# Substitutions in a minibinder against an SIS domain-containing protein

The target was an SIS domain-containing protein from an Alphaproteobacteria bacterium. Its site consisted mainly of helices and loops, where a small nonpolar patch lay among charged side chains.

Target sequence: MLREVADRSILGIEDLKRNVDAGALHQAIQMLDQARSIHVVGYRPASWVAAYLFYGLTQLGCRCFRIDLPADAAQRHIALLETEDLLVAVCLSDDDDSAVRVASAARKRRIPVLAFAHSADHPLAVASDLFISFPEYPERRLQPWAPHITFAQALLAALEARRAERS

Starting sequence of the 83-residue minibinder: GYSQKKIDDLAIALSAQAEGQAEEFAEAKEDGTASDEYKDLYYDFEDKYNIFDTAYNNGTVTDDQVSDAVKAATALKKYLMSN

Predicted complex (target, then binder):
């Protein structure tokens, strides 16, 4: 079993490497680096990816907050944001609330939105200023998560390197 | 096909884009800075969004209407990000 799961993870990571949009990644790093504060939202099943990003950004010394409220209540959080802030919204194929509603509320207040979801046809792509998609394996009950974490680690590493160049 | 949750989420997202981009387009048109390509993409989005919005509010929206609105929204956003 372990070998089979590892092989699937390696294939997903190789697919990520092949399909990465270097320009979009550069823009995502600029958005993260320029933000006064970074606010991260993601509902199950993507909630743990959002938590990992929040943890990693905090470890890099970013002013980072996790929105851990239902989408309807998150409007109060969004109401405190300004145009110098950034919302990071994470979803996969679906979620058990609506990251789209939170992202759309931010867009109405002209808060920049960086979004991640499984495909370019996801509603979050409409609700964002910059959208980055992952390949998906829809035939599987358990989504292979290694590509998503690898991507998150790559963003954090690139942000760290960019900040070290300035110091 | 689109689930009702996905359609409801898209209605929220498309409405926000329509509102924001109407303001930007009006400014570009007033300033004389709207290219022919920008005008074509904006009016296509406006048309597809109005069809979607009417059908959505009537409970009669089809998958083709959703797809058309999303494609037009994406094309306009892509143009604006490149220009």
């Amino acid at each position: 079993m372990l070998r089979e799961v590892a092989d699937r993870s390696i294939l997903g990571i190789e697919d990520l490497k092949r399909n990465v949009d270097a320009g979009a990644l550069h823009q995502a790093i600029q958005m993260l680096d320029q933000a006064r504060s970074i606010h991260v939202v993601g509902y199950r099943p993507a909630s743990w990816v959002a938590a990992y990003l929040f943890y990693g950004l905090t470890q890099l010394g970013c002013r980072c907050f996790r929105i851990d409220l239902p989408a309807d209540a998150a409007q109060r959080h969004i109401a405190l944001l300004e145009t110098e802030d950034l919302l990071v919204a994470v979803c996969l194929s679906d979620d058990d609330d609506s990251a789209v509603r939170v992202a759309s509320a931010a867009r109405k207040r002209r808060i920049p939105v960086l979004a991640f979801a499984h495909s370019a046809d996801h509603p979050l792509a409409v609700a964002s200023d910059l959208f980055i998609s992952f390949p998906e394996y829809p035939e599987r009950r358990l989504q292979p998560w290694a590509p998503h974490i690898t991507f998150a680690q790559a963003l954090l590493a690139a942000l760290e390197a960019r900040r070290a160049e300035r110091s | 096909g689109y689930s009702q949750k996905k359609i409801d989420d898209l209605a929220i997202a498309l409405s926000a884009q329509a509102e924001g981009q109407a303001e930007e387009f009006a400014e570009a048109k007033e300033d004389g800075t709207a290219s022919d390509e920008y005008k074509d993409l904006y009016y296509d989005f406006e048309d597809k969004y109005n069809i979607f919005d009417t059908a959505y509010n009537n409970g009669t929206v089809t998958d083709d209407q959703v797809s058309d609105a999303v494609k037009a929204a994406t094309a306009l956003k892509k143009y604006l990000m490149s220009n």

In the starting model, binder helix 1 ran across target V100, P123, V126 and A127 toward the basic K108 and R110. Binder helix 3 met the target backbone at A125, V126 and S128. All structures and outcomes came from computation, and none was measured experimentally. Each mutant was built on and compared with the baseline, the best design up to that point.

## 1. A13Y

A13Y underperformed the baseline in silico by a wide margin. Binder A13, in helix 1, had rested against target V126 and A127, and with tyrosine there the binder could not be placed reliably. The ring was probably too large for such a close approach.

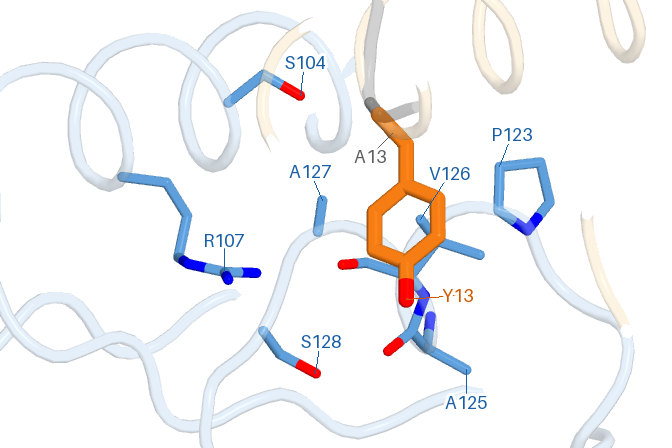
A13Y is overlaid on the earlier design's pose near target P123, V126 and A127, with the old side chain gray, the new one orange and target residues blue. These views use one predicted model apiece and draw its polar contacts as dashes; some don't hold up in repeat predictions, and the text doesn't count them.

## 2. A16I

A16I performed on a par with the baseline and was not kept. This helix 1 position traded contact with target K108 for S104 and R107. Elsewhere, binder Y2 and K5 gained polar contacts while binder I12 left target R101, so gains and losses may have cancelled.

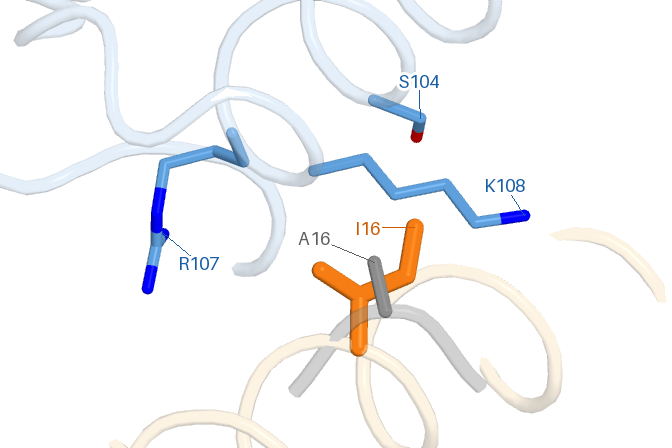
A16I is shown with target S104, R107 and K108.

## 3. D9S

D9S greatly outperformed the baseline in silico and replaced it. The helix 1 aspartate had hydrogen-bonded to target S98 and touched V100 and P123, whereas serine kept only P123. Binder A16 and Q17 now engaged target R107, although binder E23 lost its salt bridge to target R110. Removing a negative charge from beside nonpolar residues and target D97 plausibly let the helix settle better.

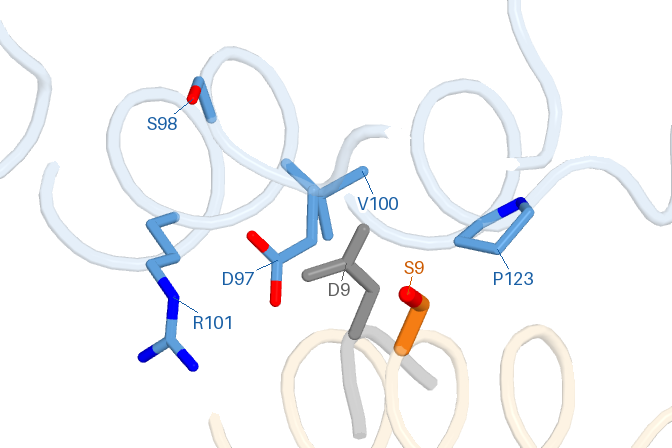
D9S is shown with target D97, S98, V100 and P123.

## 4. Y2F/L10N

Y2F/L10N strongly underperformed the new baseline. Binder loop residue 2 lost its marginal contact with target D121, and residue 10 in helix 1 kept target P123 but lost V126. A polar amide probably suited this nonpolar patch poorly, though the substitutions were not tested separately.

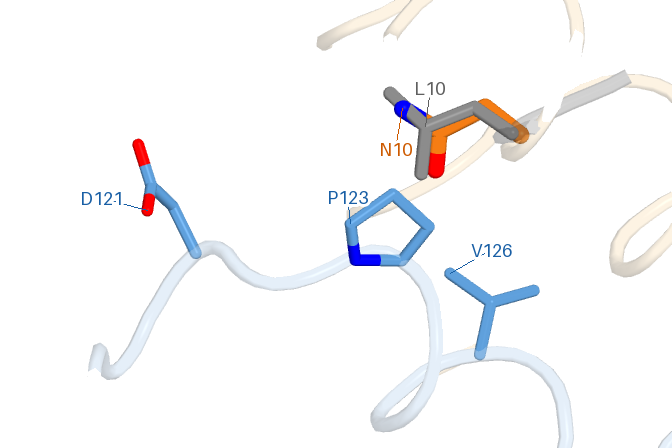
L10N is shown with target D121, P123 and V126.

## 5. V70N/K77A

The double mutant V70N/K77A underperformed heavily in silico. In helix 3, binder V70 had lain against target D121 and V126, which asparagine only grazed. Binder K77 had hydrogen-bonded to the target backbone at A125, V126 and S128, which an alanine side chain cannot do. Either loss could have caused the decline.

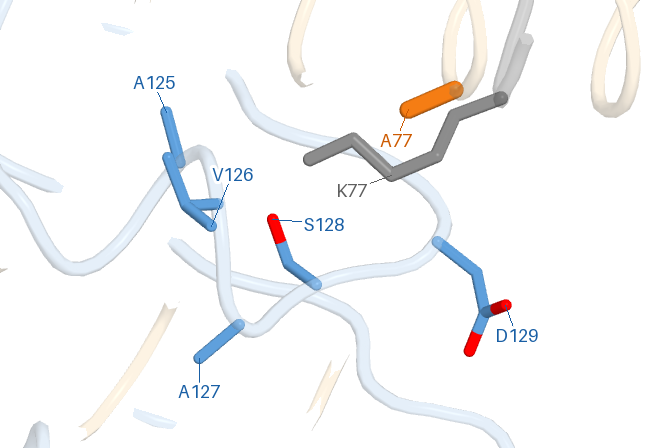
K77A is shown with target A125, V126 and S128.

## 6. A16S/K77R

A16S/K77R roughly matched the baseline, which stayed in place. Binder S16 retained target S104 and K108 but not R107. Binder R77 still bonded to the backbone of target A125 and lay along S128 and D129, suggesting that another long hydrogen-bond donor could stand in for lysine.

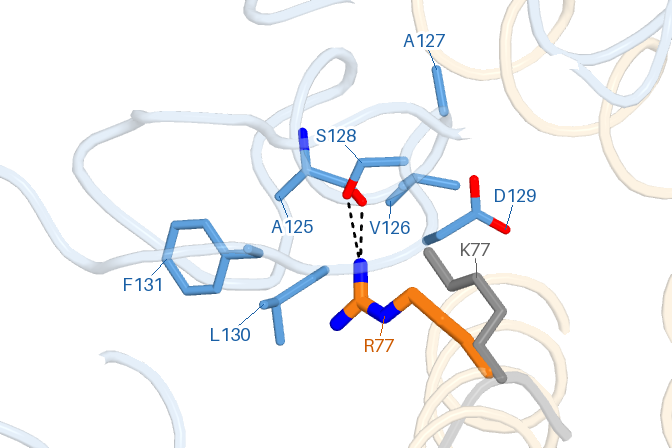
K77R is shown with target A125, S128 and D129.

## 7. M81F

M81F underperformed in silico. The helix 3 methionine had contacted target Q27, and phenylalanine added M31, D129 and L130. However, binder A16 and Q17 lost their hold on target R107. The rigid ring may have gained local packing at the cost of shifting helix 1.

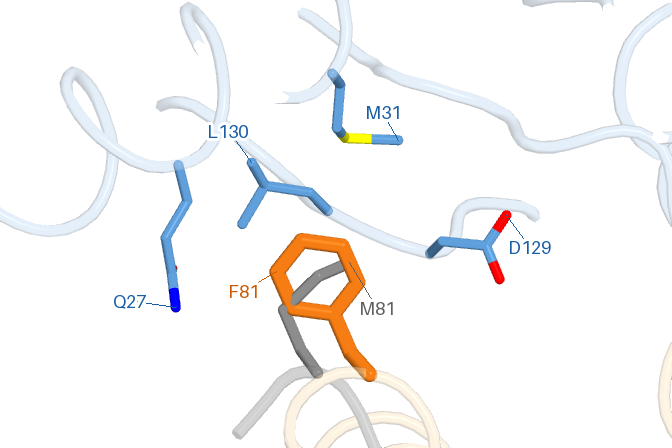
M81F is shown with target Q27, M31, D129 and L130.

## 8. Y2W/Q21D

Y2W/Q21D underperformed the baseline. Tryptophan in the binder loop covered target D121 more fully than tyrosine had, while aspartate in helix 1 gave up glutamine's faint contact with target R107. Binder K6 also lost packing against target D121, and binder Q17 its hydrogen bond to target R107. Neither substitution could be singled out.

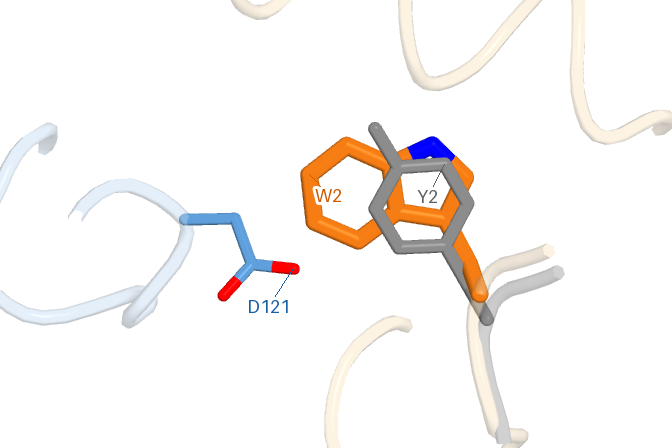
Y2W is shown with target D121.

## 9. I12Y/L14I

In silico, I12Y/L14I underperformed by a large margin. In helix 1, binder Y12 kept isoleucine's contact with target R101 and added S104, but binder I14 only brushed target V126, where leucine had packed. Binder A16 and Q17 disengaged from target R107. Extra bulk at 12, altered branching at 14, or both may have unseated the helix.

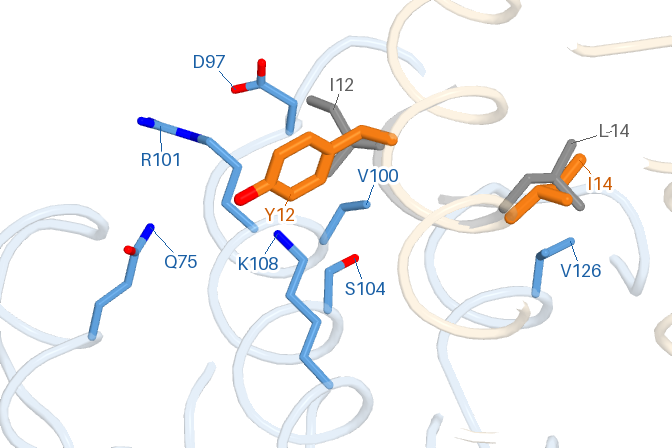
I12Y/L14I is shown with target R101, S104 and V126.

## 10. A73L/S82N

A73L/S82N outperformed the baseline in silico and was carried forward with D9S. In helix 3, leucine just reached target V126, where alanine had made no stable contact, and asparagine hydrogen-bonded to target Q27, which serine had only skimmed. The salt bridge from binder E23 to target R110 also returned. Longer reach at either position may have helped.

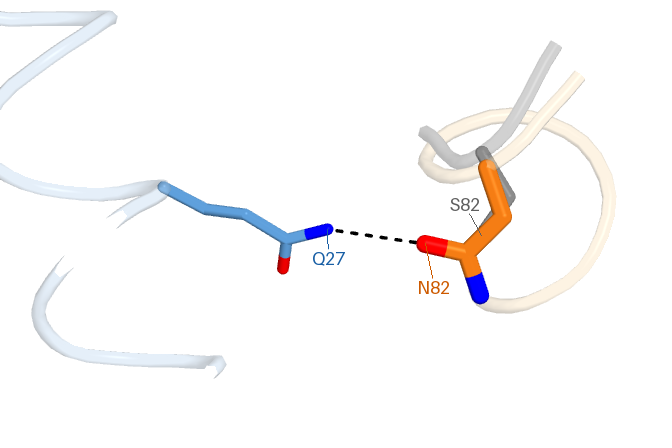
S82N is shown with target Q27.

## 11. L10G/A16R

L10G/A16R severely underperformed the updated baseline. Binder L10 had covered target P123 and V126, and binder A16 had fitted against target S104, R107 and K108, but the mutant had no dependable binding arrangement. Glycine removes packing and tends to weaken helices, while arginine would face two positive charges. Either could have been responsible.

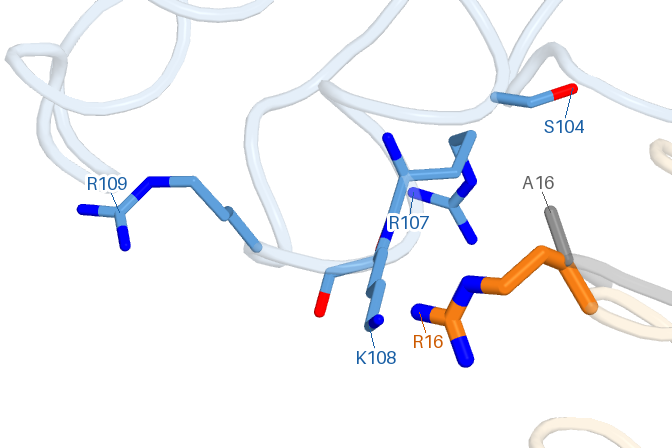
A16R is shown with target S104, R107 and K108.

## 12. Q17E

Q17E underperformed in silico. The helix 1 glutamine had hydrogen-bonded to target R107 and to the backbone of V126, A127 and S128. Glutamate formed a salt bridge with target R107 but lost the backbone bonds, and binder E24 lost its own bridge to that arginine. The amide's ability to donate hydrogen bonds apparently mattered more than complementary charge.

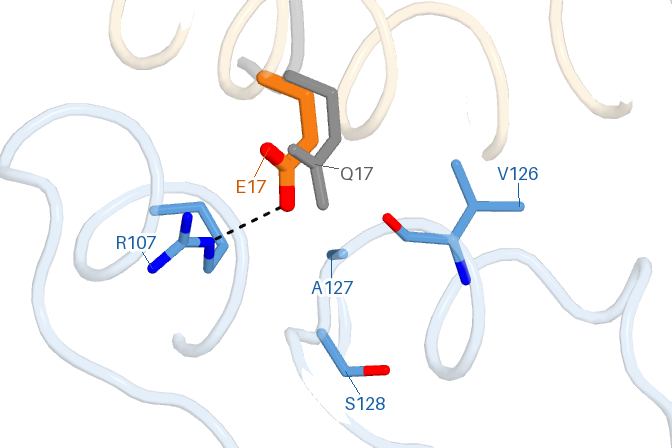
Q17E is shown with target R107, V126, A127 and S128.

## 13. A16T

A16T left performance essentially unchanged and was not adopted. Threonine touched the same target residues as alanine, S104, R107 and K108, suggesting room for a modest branched side chain but little benefit from one.

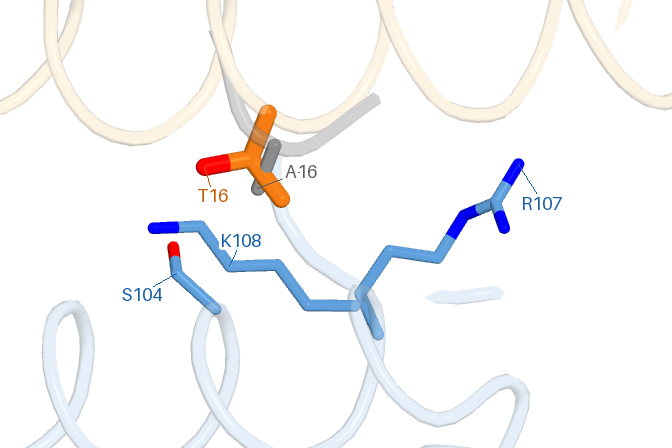
A16T is shown with target S104, R107 and K108.

## 14. Q21W

With Q21W, the binder underperformed the baseline. Tryptophan in helix 1 lay against target R107, which glutamine had scarcely reached. This added contact did not explain the decline.

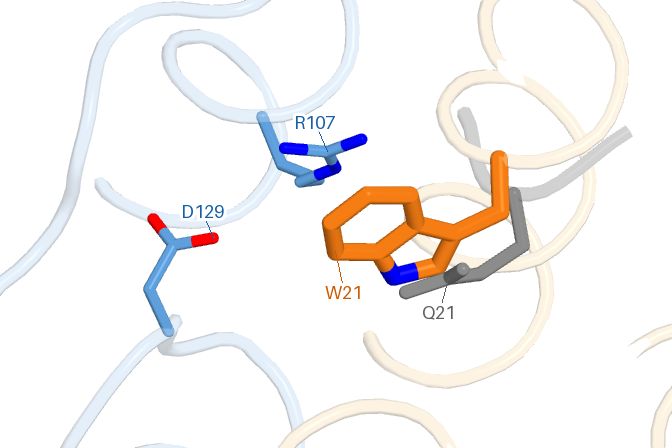
Q21W is shown with target R107 and D129.

## 15. E19Q

E19Q was level with the baseline in silico and was not retained. Both side chains leaned from helix 1 onto target K108, so the negative charge seemed dispensable. Binder E24 took over from E23 in a salt bridge with target R110.

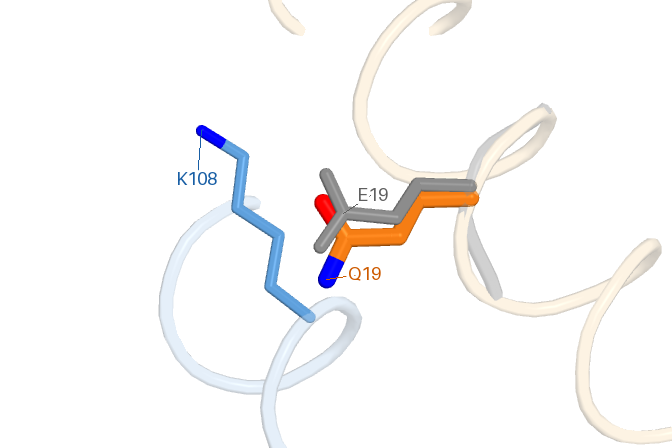
E19Q is shown with target K108.

## 16. A13L

A13L greatly underperformed in silico. Leucine contacted target V100 and P123 instead of alanine's partners, V126 and A127. Binder I12 came away from target R101, and binder A16 from target S104 and R107. As with tyrosine, the bulk probably kept helix 1 from lying close.

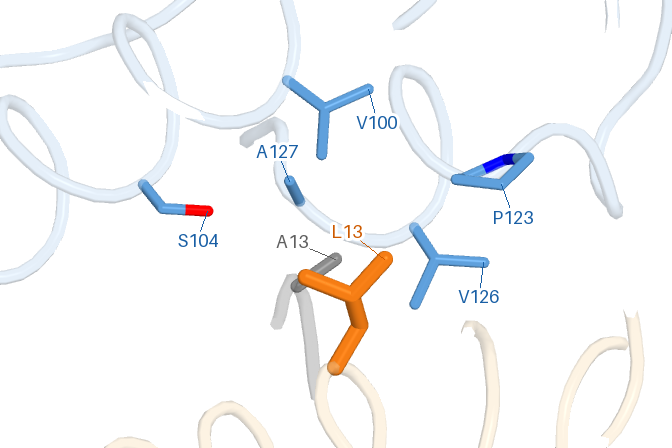
A13L is shown with target V100, P123, V126 and A127.

## 17. M81L

M81L performed comparably to the baseline, so methionine stayed. Contact at this helix 3 position moved from target Q27 and D129 to L130. An aliphatic replacement appeared easier to accommodate than phenylalanine's ring.

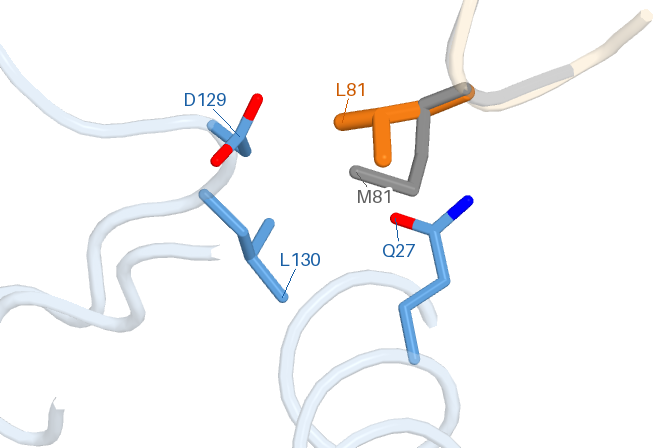
M81L is shown with target Q27, D129 and L130.

## 18. K6N

K6N made no appreciable difference in silico and was not kept. The helix 1 lysine had formed a salt bridge with target D121 and touched P123, whereas asparagine only grazed target D94 and P123. The bridge may have contributed little, as is common for ion pairs exposed to water.

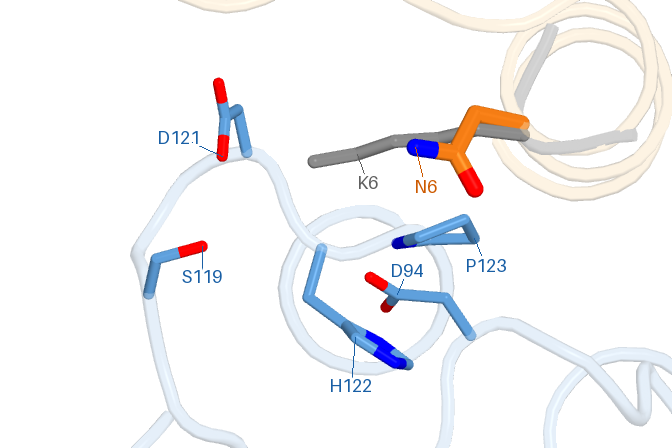
K6N is shown with target D94, D121 and P123.

## Final design

The best design was D9S/A73L/S82N, which far outperformed the starting minibinder in silico and had a confidently predicted interface.

Final sequence: GYSQKKIDSLAIALSAQAEGQAEEFAEAKEDGTASDEYKDLYYDFEDKYNIFDTAYNNGTVTDDQVSDAVKALTALKKYLMNN

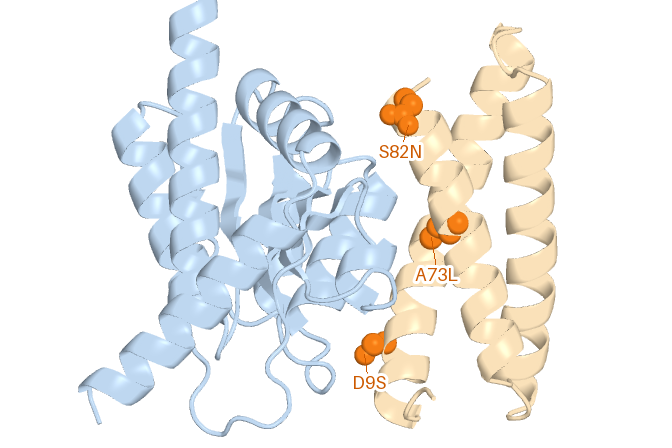
The final complex is shown with the target pale blue, the binder pale orange and the side chains that differ from the start as orange spheres.

## What the predictions favored

The predictions favored a binder helix 1 lying close against target P123, V126 and A127, with alanine at 13, leucines at 10 and 14, and serine rather than aspartate at 9. Hydrogen-bond donors at binder 17 and 77 engaged the neighboring target backbone, while binder E23, E24 and E27 paired with target R107 and R110. On helix 3, the favored design had aliphatic residues at 70, 73 and 81 and asparagine at 82. Support for positions 10, 14, 70, 73, 77 and 82 came only from double mutants and modelled contacts.

Binder positions 6, 16 and 19 tolerated modest changes. The predictions disfavored bulk at 13 especially strongly, and also glutamate at 17, tryptophan at 21 and phenylalanine at 81. Several of these mutants gained a local contact, which suggested that preserving the seating of helix 1 and its backbone hydrogen bonds to the target counted for more than adding contacts.